# Fitting a minibinder to a DUF2147 domain

The surface this binder covers is a stretch of β-sheet and the loops around it, on a DUF2147 domain-containing protein from Xanthobacteraceae. The strands present hydrophobic and aromatic side chains. One neighbouring loop is rich in charged and polar residues, while another is mostly nonpolar.

Target sequence: MRGLSPLLAALATLPFLATASLAASPDAAGVWLTDDGEAAVEFKACPEGLCGTIVWLKTPLDEGQPAQDDNNPDASLRSRPLCGLPIVGGLRRNGDRLDGGWIYDPESGRRYQLVIRQHEREALDVTAYMGVEALGQTVAWHRAPAGQERCAPPAKAGR

The starting binder has 64 residues: MEIILRVSSSEPSLFAPPYRTATLSAAEFEAVKRFLAARGLEVDDDGDYEFEVYGFRYRLRVRP

Modelled complex:
Amino acid sequence: MRGLSPLLAALATLPFLATASLAASPDAAGVWLTDDGEAAVEFKACPEGLCGTIVWLKTPLDEGQPAQDDNNPDASLRSRPLCGLPIVGGLRRNGDRLDGGWIYDPESGRRYQLVIRQHEREALDVTAYMGVEALGQTVAWHRAPAGQERCAPPAKAGR
Amino acid sequence: MEIILRVSSSEPSLFAPPYRTATLSAAEFEAVKRFLAARGLEVDDDGDYEFEVYGFRYRLRVRP
């Protein structure tokens, strides 16, 4: 008969590895297809934050002519080509979203306030609103494929 | 409280699915009430409302 006692239970203190989910800021830089697939928009850094331009159109010609900003309420702007048109400006980081910016919709000729959220790496939730975000409309823009076509550069001036 | 918003576009738009329905939180509803009051539309905690803002048509249903 040999009773020998007792072992200290070694409490293994596991180090708490805080794998902080790195709360990456929205990664909106790059080229995105609009929800209807009719355009691609490129987001780039600009002095005011993040700016967006149309870089591709599914239908770049209107009756043989370059598609233009025909629905703009300002008649002096209607001859602007849609290819290369600035349509997003003033977006700034605000925690897990981009806001404070504007978007111009050349289909309606209207300008909205803009919020962008990102829940997936390859998609943006784009909210256009006026006055109150709860009355806004949200569409999904998807990251364009690597071979995404782009608008042709402006024709070199003859001679 | 049940706050249901239906929205459609009155015109072609990048942001115009043909039809959308959303449920508003209480905080969202208070913001909407303030916005509409500034535009002369009073919205209570029970009712059905129709309005248009900047190319979108809305139907708002509020039930206690």

Every structure and outcome here is computed, so binding is predicted and never measured. Each trial alters the working design, meaning the best one so far.

At the start, the binder's loop around F15 lies across the target's sheet, near I103, D105 and Y112. The binder's L5, V32, F35, F51 and Y58 gather around the target's L135, and its Y54 and F56 reach the target's Y112.

## The binding loop and the strands beside it

What happens when the binder takes P12D, R20K and E28A together? Predicted affinity falls. The binder's R20, in strand 2, hydrogen-bonds to the target's Q137 and the backbone of G136, whereas lysine bonds to the backbone of T138. In the helix, alanine only grazes the target's A134, which E28 rests against. Loop position 12 stays peripheral, though it now puts an acid near the target's E107. Any of these could contribute.

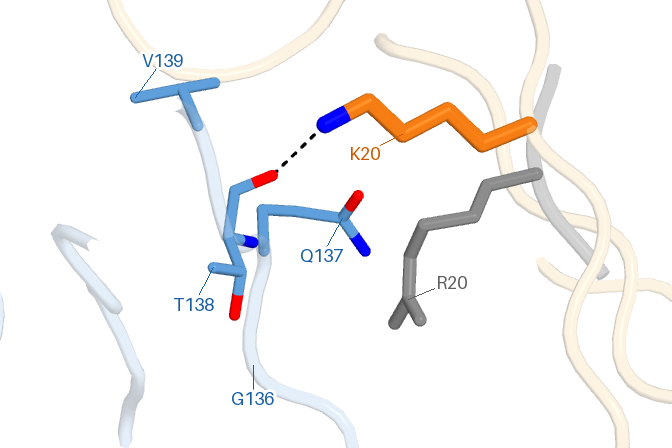
R20K near target G136, Q137 and T138, with the old side chain in gray, the new one in orange and target residues in blue. Only one of the repeated predictions is pictured each time, with dashes for its possible hydrogen bonds; the text follows the consensus of the predictions, so the two can differ.

How does it fare with the strand changes V7Y, E50Y and F56H? It is a poorer predicted binder. The binder's V7 lies against the target's Q137, and F56 against Y112 and Q137, but both replacements turn to the target's R110. Position 50 has no lasting contact either way. The binder settles differently, losing the salt bridge from its E11 to the target's R110 and the hydrogen bonds from its S13 and L14 to the target's D105. The new contacts apparently do not make up for these.

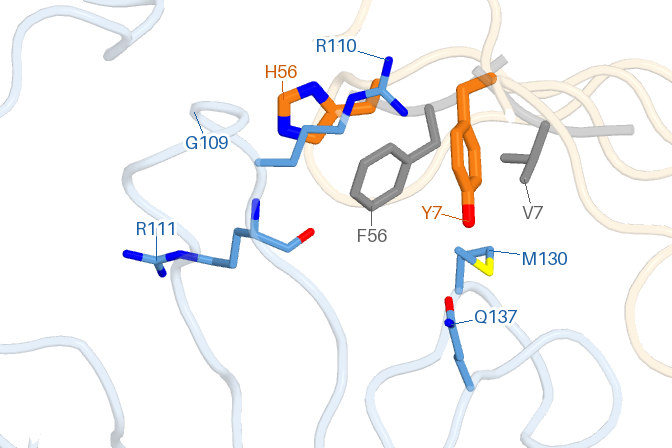
F56H and V7Y near target R110, R111 and Q137, with the old binder overlaid on the new pose.

What about arginine in the loop and glutamine in strand 2, F15R and R20Q? Predicted affinity falls sharply, and the model finds no reliable placement for the binder. The original F15 sits among the target's I103, D105, Y112, A128 and V139. A charged group is probably costly on so hydrophobic a patch, although R20 is replaced at the same time.

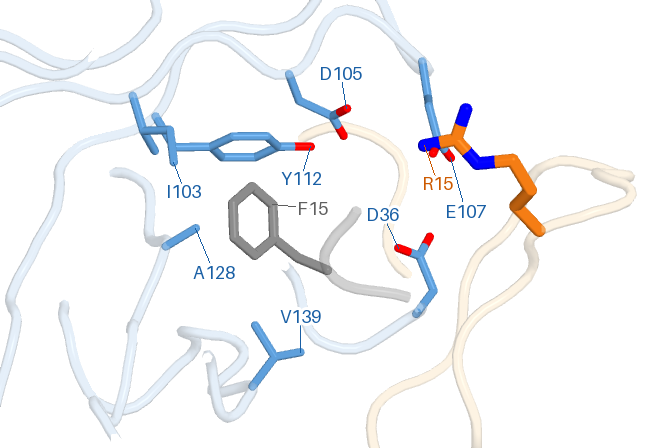
F15R near target I103, D105 and Y112, with the variant overlaid on the earlier pose.

Does P12K alone make a difference? Predicted affinity holds steady. Proline and lysine both merely brush the target's E107 and S108, and no salt bridge forms, which suggests a tolerant position at the rim. The working design keeps proline.

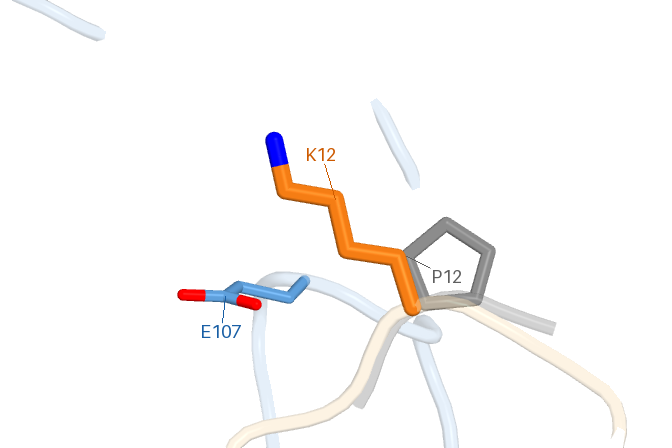
P12K beside target E107.

And if R20G removes a side chain altogether? Predicted affinity is again about the same. Glycine gives up the hydrogen bonds to the target's G136 and Q137, and the binder shifts: its L14 reaches the target's A39 and P106, while its F15 leaves Y112 and A128. The arginine's bonds thus look dispensable, and their loss alone is unlikely to explain the first trial. The change is not carried forward.

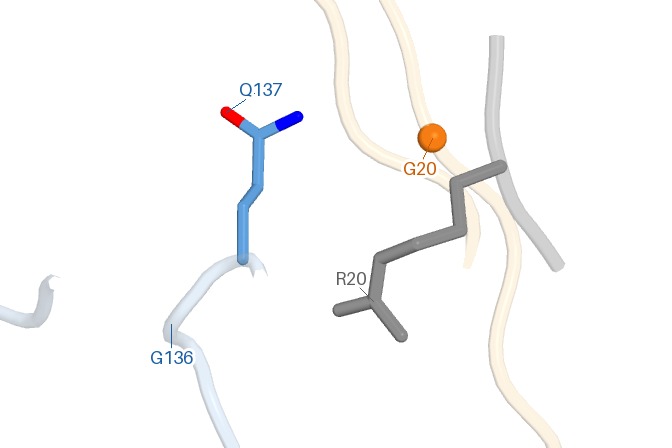
R20G beside target G136 and Q137.

## The helix and the loop's contacts with the sheet

What follows from R20P in strand 2 with F35W in the helix? Predicted affinity is far lower, with no dependable model of the complex. Proline lacks the backbone NH that strands use for pairing, and tryptophan may crowd the place where the binder's F35 meets the target's G131, V132 and L135. Since glycine is tolerated at position 20, the lost arginine is an unlikely explanation by itself.

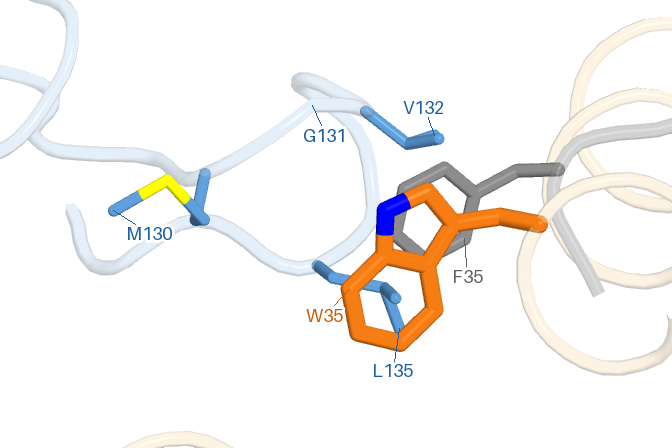
F35W near target M130, G131, V132 and L135.

How do V7Y, E11R and P12S work out? The variant is a much poorer predicted binder. The binder's E11 pairs with the target's R110, but arginine carries the same charge as that partner and lies against E107 instead. Y7 finds no lasting contact and S12 stays marginal. The loop's hydrogen bonds to the target's D105 disappear, as does the contact between binder L5 and target L135. Charge reversal is a plausible cause, though the earlier variant with Y7 also loses the D105 bonds.

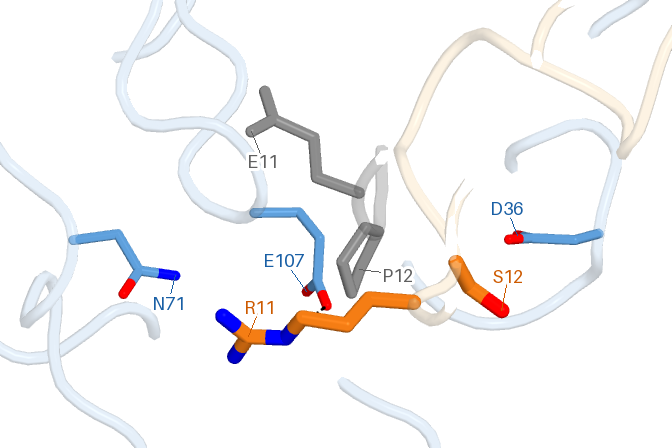
E11R and P12S near target D36 and E107, with the old binder overlaid on the new pose.

What does the single loop change A16L do? Predicted affinity rises. Alanine makes no lasting contact, whereas leucine reaches the target's Y112 and A128. The binder's F15 yields those residues and picks up the target's Y104, and its L14 gains A39 and P106. The likely benefit is that neighbouring hydrophobic side chains now cover more of the sheet. This becomes the working design.

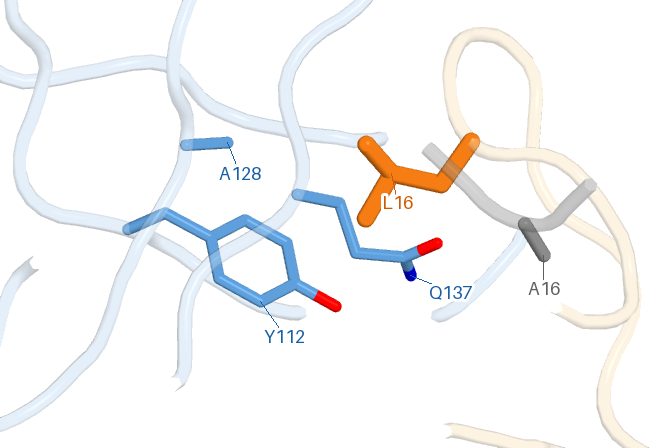
A16L near target Y112, A128 and Q137.

Do the conservative changes V7I, in strand 1, and E28D, in the helix, matter? They yield a better predicted binder, and both are carried forward. Position 7 still touches the target's Q137 and position 28 still touches A134, while the binder's V32 now meets A134 too. The shorter acid may let the helix sit closer, but the contacts explain little and do not separate the two changes.

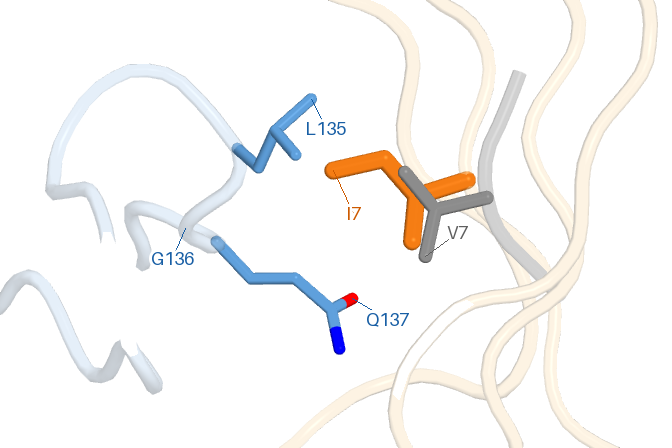
V7I near target L135, G136 and Q137.

## The aromatic positions

What comes of redistributing bulk with F15V, P17W and Y54A? Predicted affinity drops steeply. By now the binder's F15 spans the target's T34, I103, Y104, D105 and W141, and the smaller valine fails to reach T34 and Y104. Tryptophan at 17 touches the target's V139, just as proline does. Alanine at 54 still meets the target's M130, and its backbone hydrogen bond moves from R110 to Y112. An underfilled site at position 15 is a reasonable, unproven explanation.

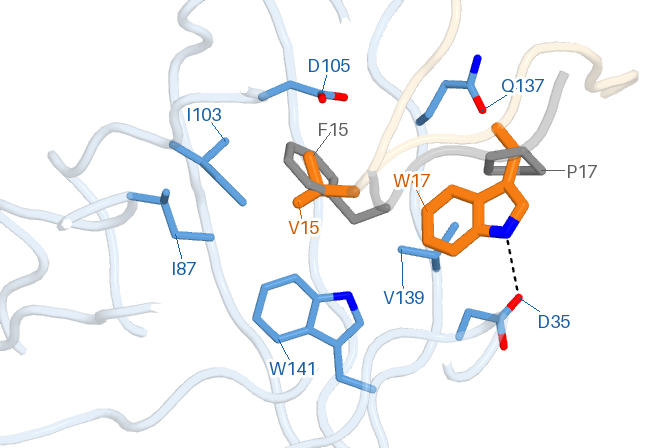
F15V and P17W near target I103, D105, V139 and W141.

How does the binder respond to the more polar pair F15Y and F56Q? Predicted affinity is lower. Tyrosine keeps the phenylalanine's contacts and even adds hydrogen bonds to the backbone of the target's Y104 and D105. Glutamine, however, only skims the target's Y112, which F56 leans on, and the binder's Y58 loses its bond to the backbone of the target's L135. Extra hydrogen bonds need not help, since polar groups must shed water to form them.

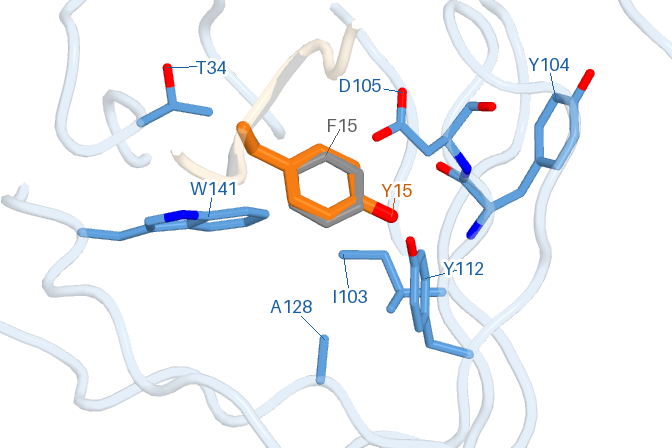
F15Y near target T34, I103, Y104, D105 and W141.

What if F15W, F35L and Y58W resize three hydrophobic side chains? Predicted affinity is much lower, and the binder cannot be placed with confidence. Tryptophan may be too large for the site around the target's I103. The other changes alter the helix and strand 4 where they enclose the target's L135, and Y58W removes a hydroxyl able to bond to its backbone. Either region could be responsible.

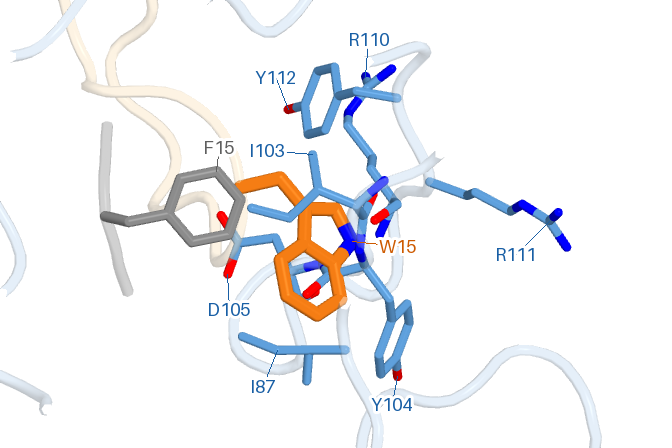
F15W near target I103, Y104 and D105, with the variant overlaid on the earlier pose.

What is the effect of Y54F, in the loop before strand 4? Predicted affinity is essentially unchanged. The hydrogen bond to the target's R110 comes from the binder's backbone and so survives, while the ring stays on M130 and also touches G131. The hydroxyl seems to add little, and the working design stays as it is.

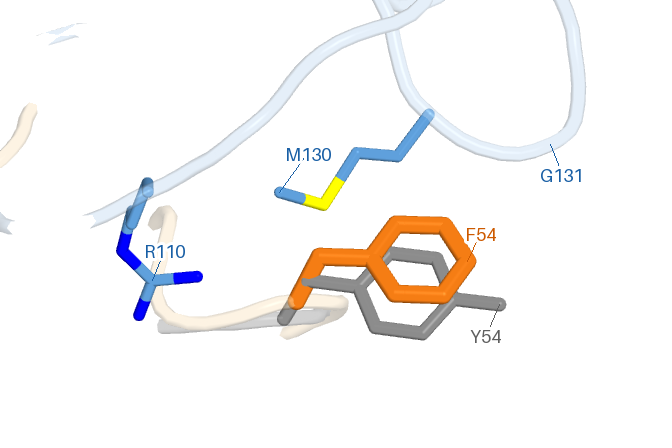
Y54F near target R110, M130 and G131.

## Around the target's Y112 and Q137

Where do P12K, R20S and F56K lead? Predicted affinity is higher, and all three enter the working design. The binder's K56 still lies along the target's Y112 and adds hydrogen bonds to Y112 and Q137, as suits a long nonpolar stem with a polar tip. The binder's S20 and the backbone of its P17 also bond to Q137, although its Y58 loses the bond to the target's L135. K12 remains peripheral and made no difference alone earlier, so the new polar network is the likelier source, without any one change being isolated.

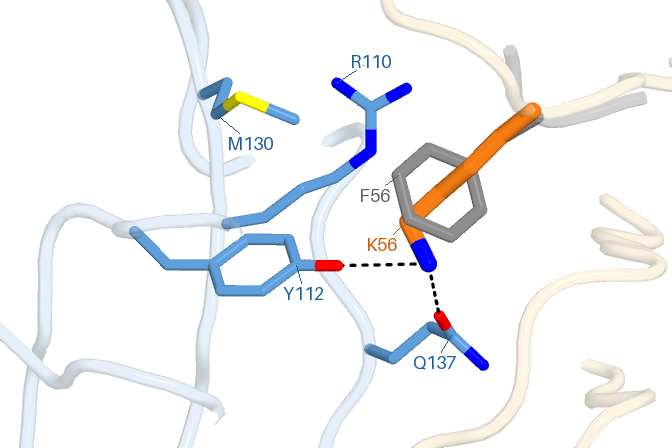
F56K near target R110, Y112, M130 and Q137.

What about S13H and L16F in the loop, with Y58T in strand 4? Predicted affinity falls. Histidine trades serine's hydrogen bond to the target's D105 for one to Y112. Phenylalanine at 16 keeps the target's A128 but moves from Y112 and Q137 toward I103 and V139. Threonine hardly reaches the target's L135. The loop gains contacts elsewhere, but they apparently do not offset its rearrangement or the thinner cover on L135.

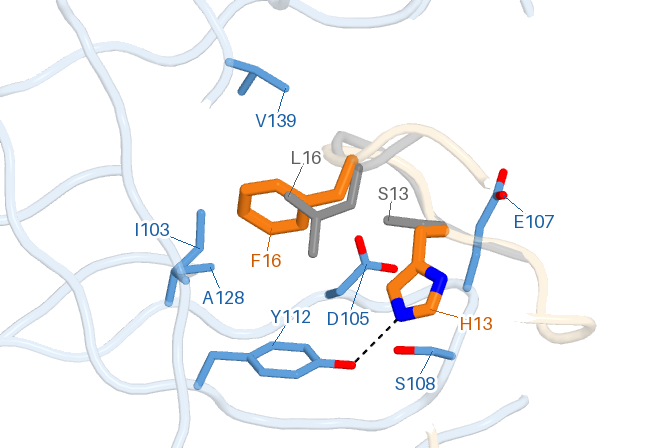
L16F and S13H near target I103, D105, Y112 and A128.

How do L5K, L14R and F15Y fare? The result is a far poorer predicted binder. Lysine bonds to the backbone of the target's L135 and G136, but brings a charge into the hydrophobic cluster there. Arginine forms a salt bridge with the target's E107, while L14's contacts with A39 and P106 and its backbone bond to D105 are lost. Tyrosine leaves the target's I103, Y104 and W141. It keeps those contacts in the earlier F15Y variant, so the accompanying changes may be displacing it.

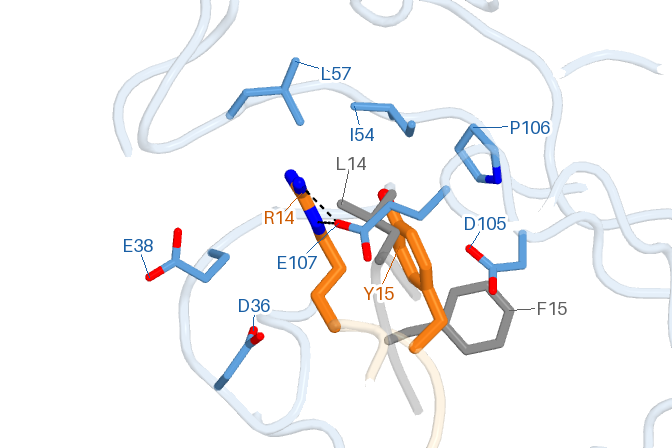
F15Y and L14R near target E38, D105, P106 and E107.

Does I7V, which restores the original residue, change anything? Predicted affinity stays level, and the working design keeps isoleucine. Either side chain rests on the target's Q137, and the binder's Y58 regains its bond to the backbone of the target's L135 with no evident benefit. This hints that E28D mattered more in the earlier pairing, though the surrounding sequence has since changed.

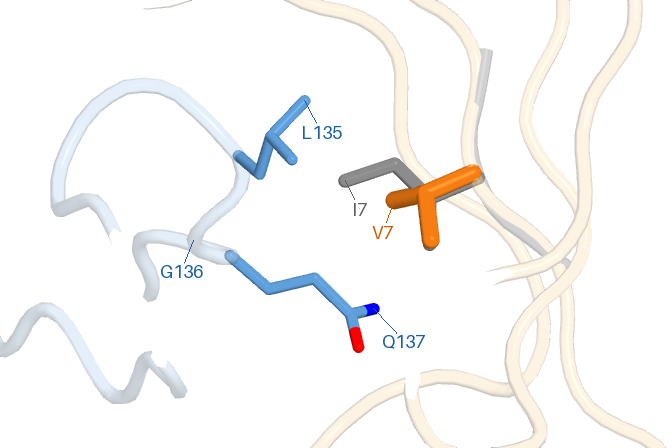
I7V near target L135, G136 and Q137.

## What this target wants

The best design carries V7I, P12K, A16L, R20S, E28D and F56K. It is a far better predicted binder than the start, and its interface is modelled with confidence.

Final sequence: MEIILRISSSEKSLFLPPYSTATLSAADFEAVKRFLAARGLEVDDDGDYEFEVYGKRYRLRVRP

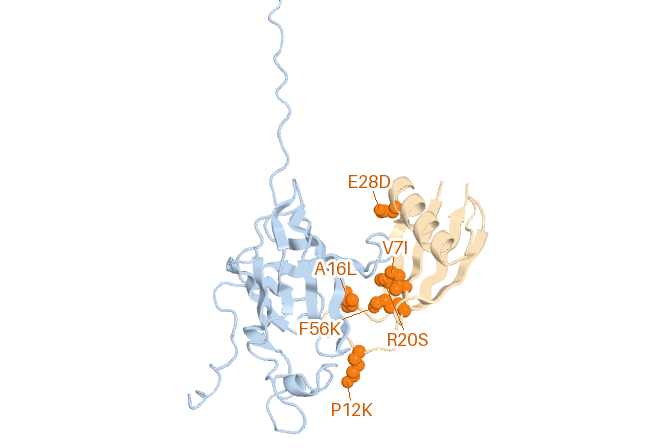
The final complex, with the target in pale blue, the binder in pale orange and side chains that differ from the start as orange spheres.

The predictions favor a hydrophobic loop on the target's sheet, with binder L14 on A39 and P106, F15 on I103, Y104 and W141, and L16 on Y112 and A128. Leucine at 16 is the one gain traced to a single change. Every variant replacing F15 has lower predicted affinity, though each carries other changes too.

They also favor enclosing the target's L135 with the binder's L5, V32, F35, F51 and Y58, with D28 beside the target's A134. Around these patches, polar groups need matching partners: binder E11 for target R110, S13 and the L14 backbone for D105, and K56 and S20 for Q137, with K56 also reaching Y112.

Binder position 12 accepts proline or lysine, 7 valine or isoleucine, and 54 tyrosine or phenylalanine. On the evidence of combined changes, the predictions argue against charges in the hydrophobic patches, a positive residue at 11, tyrosine at 7, proline at 20, and resizing the aromatics at 15, 35 and 58.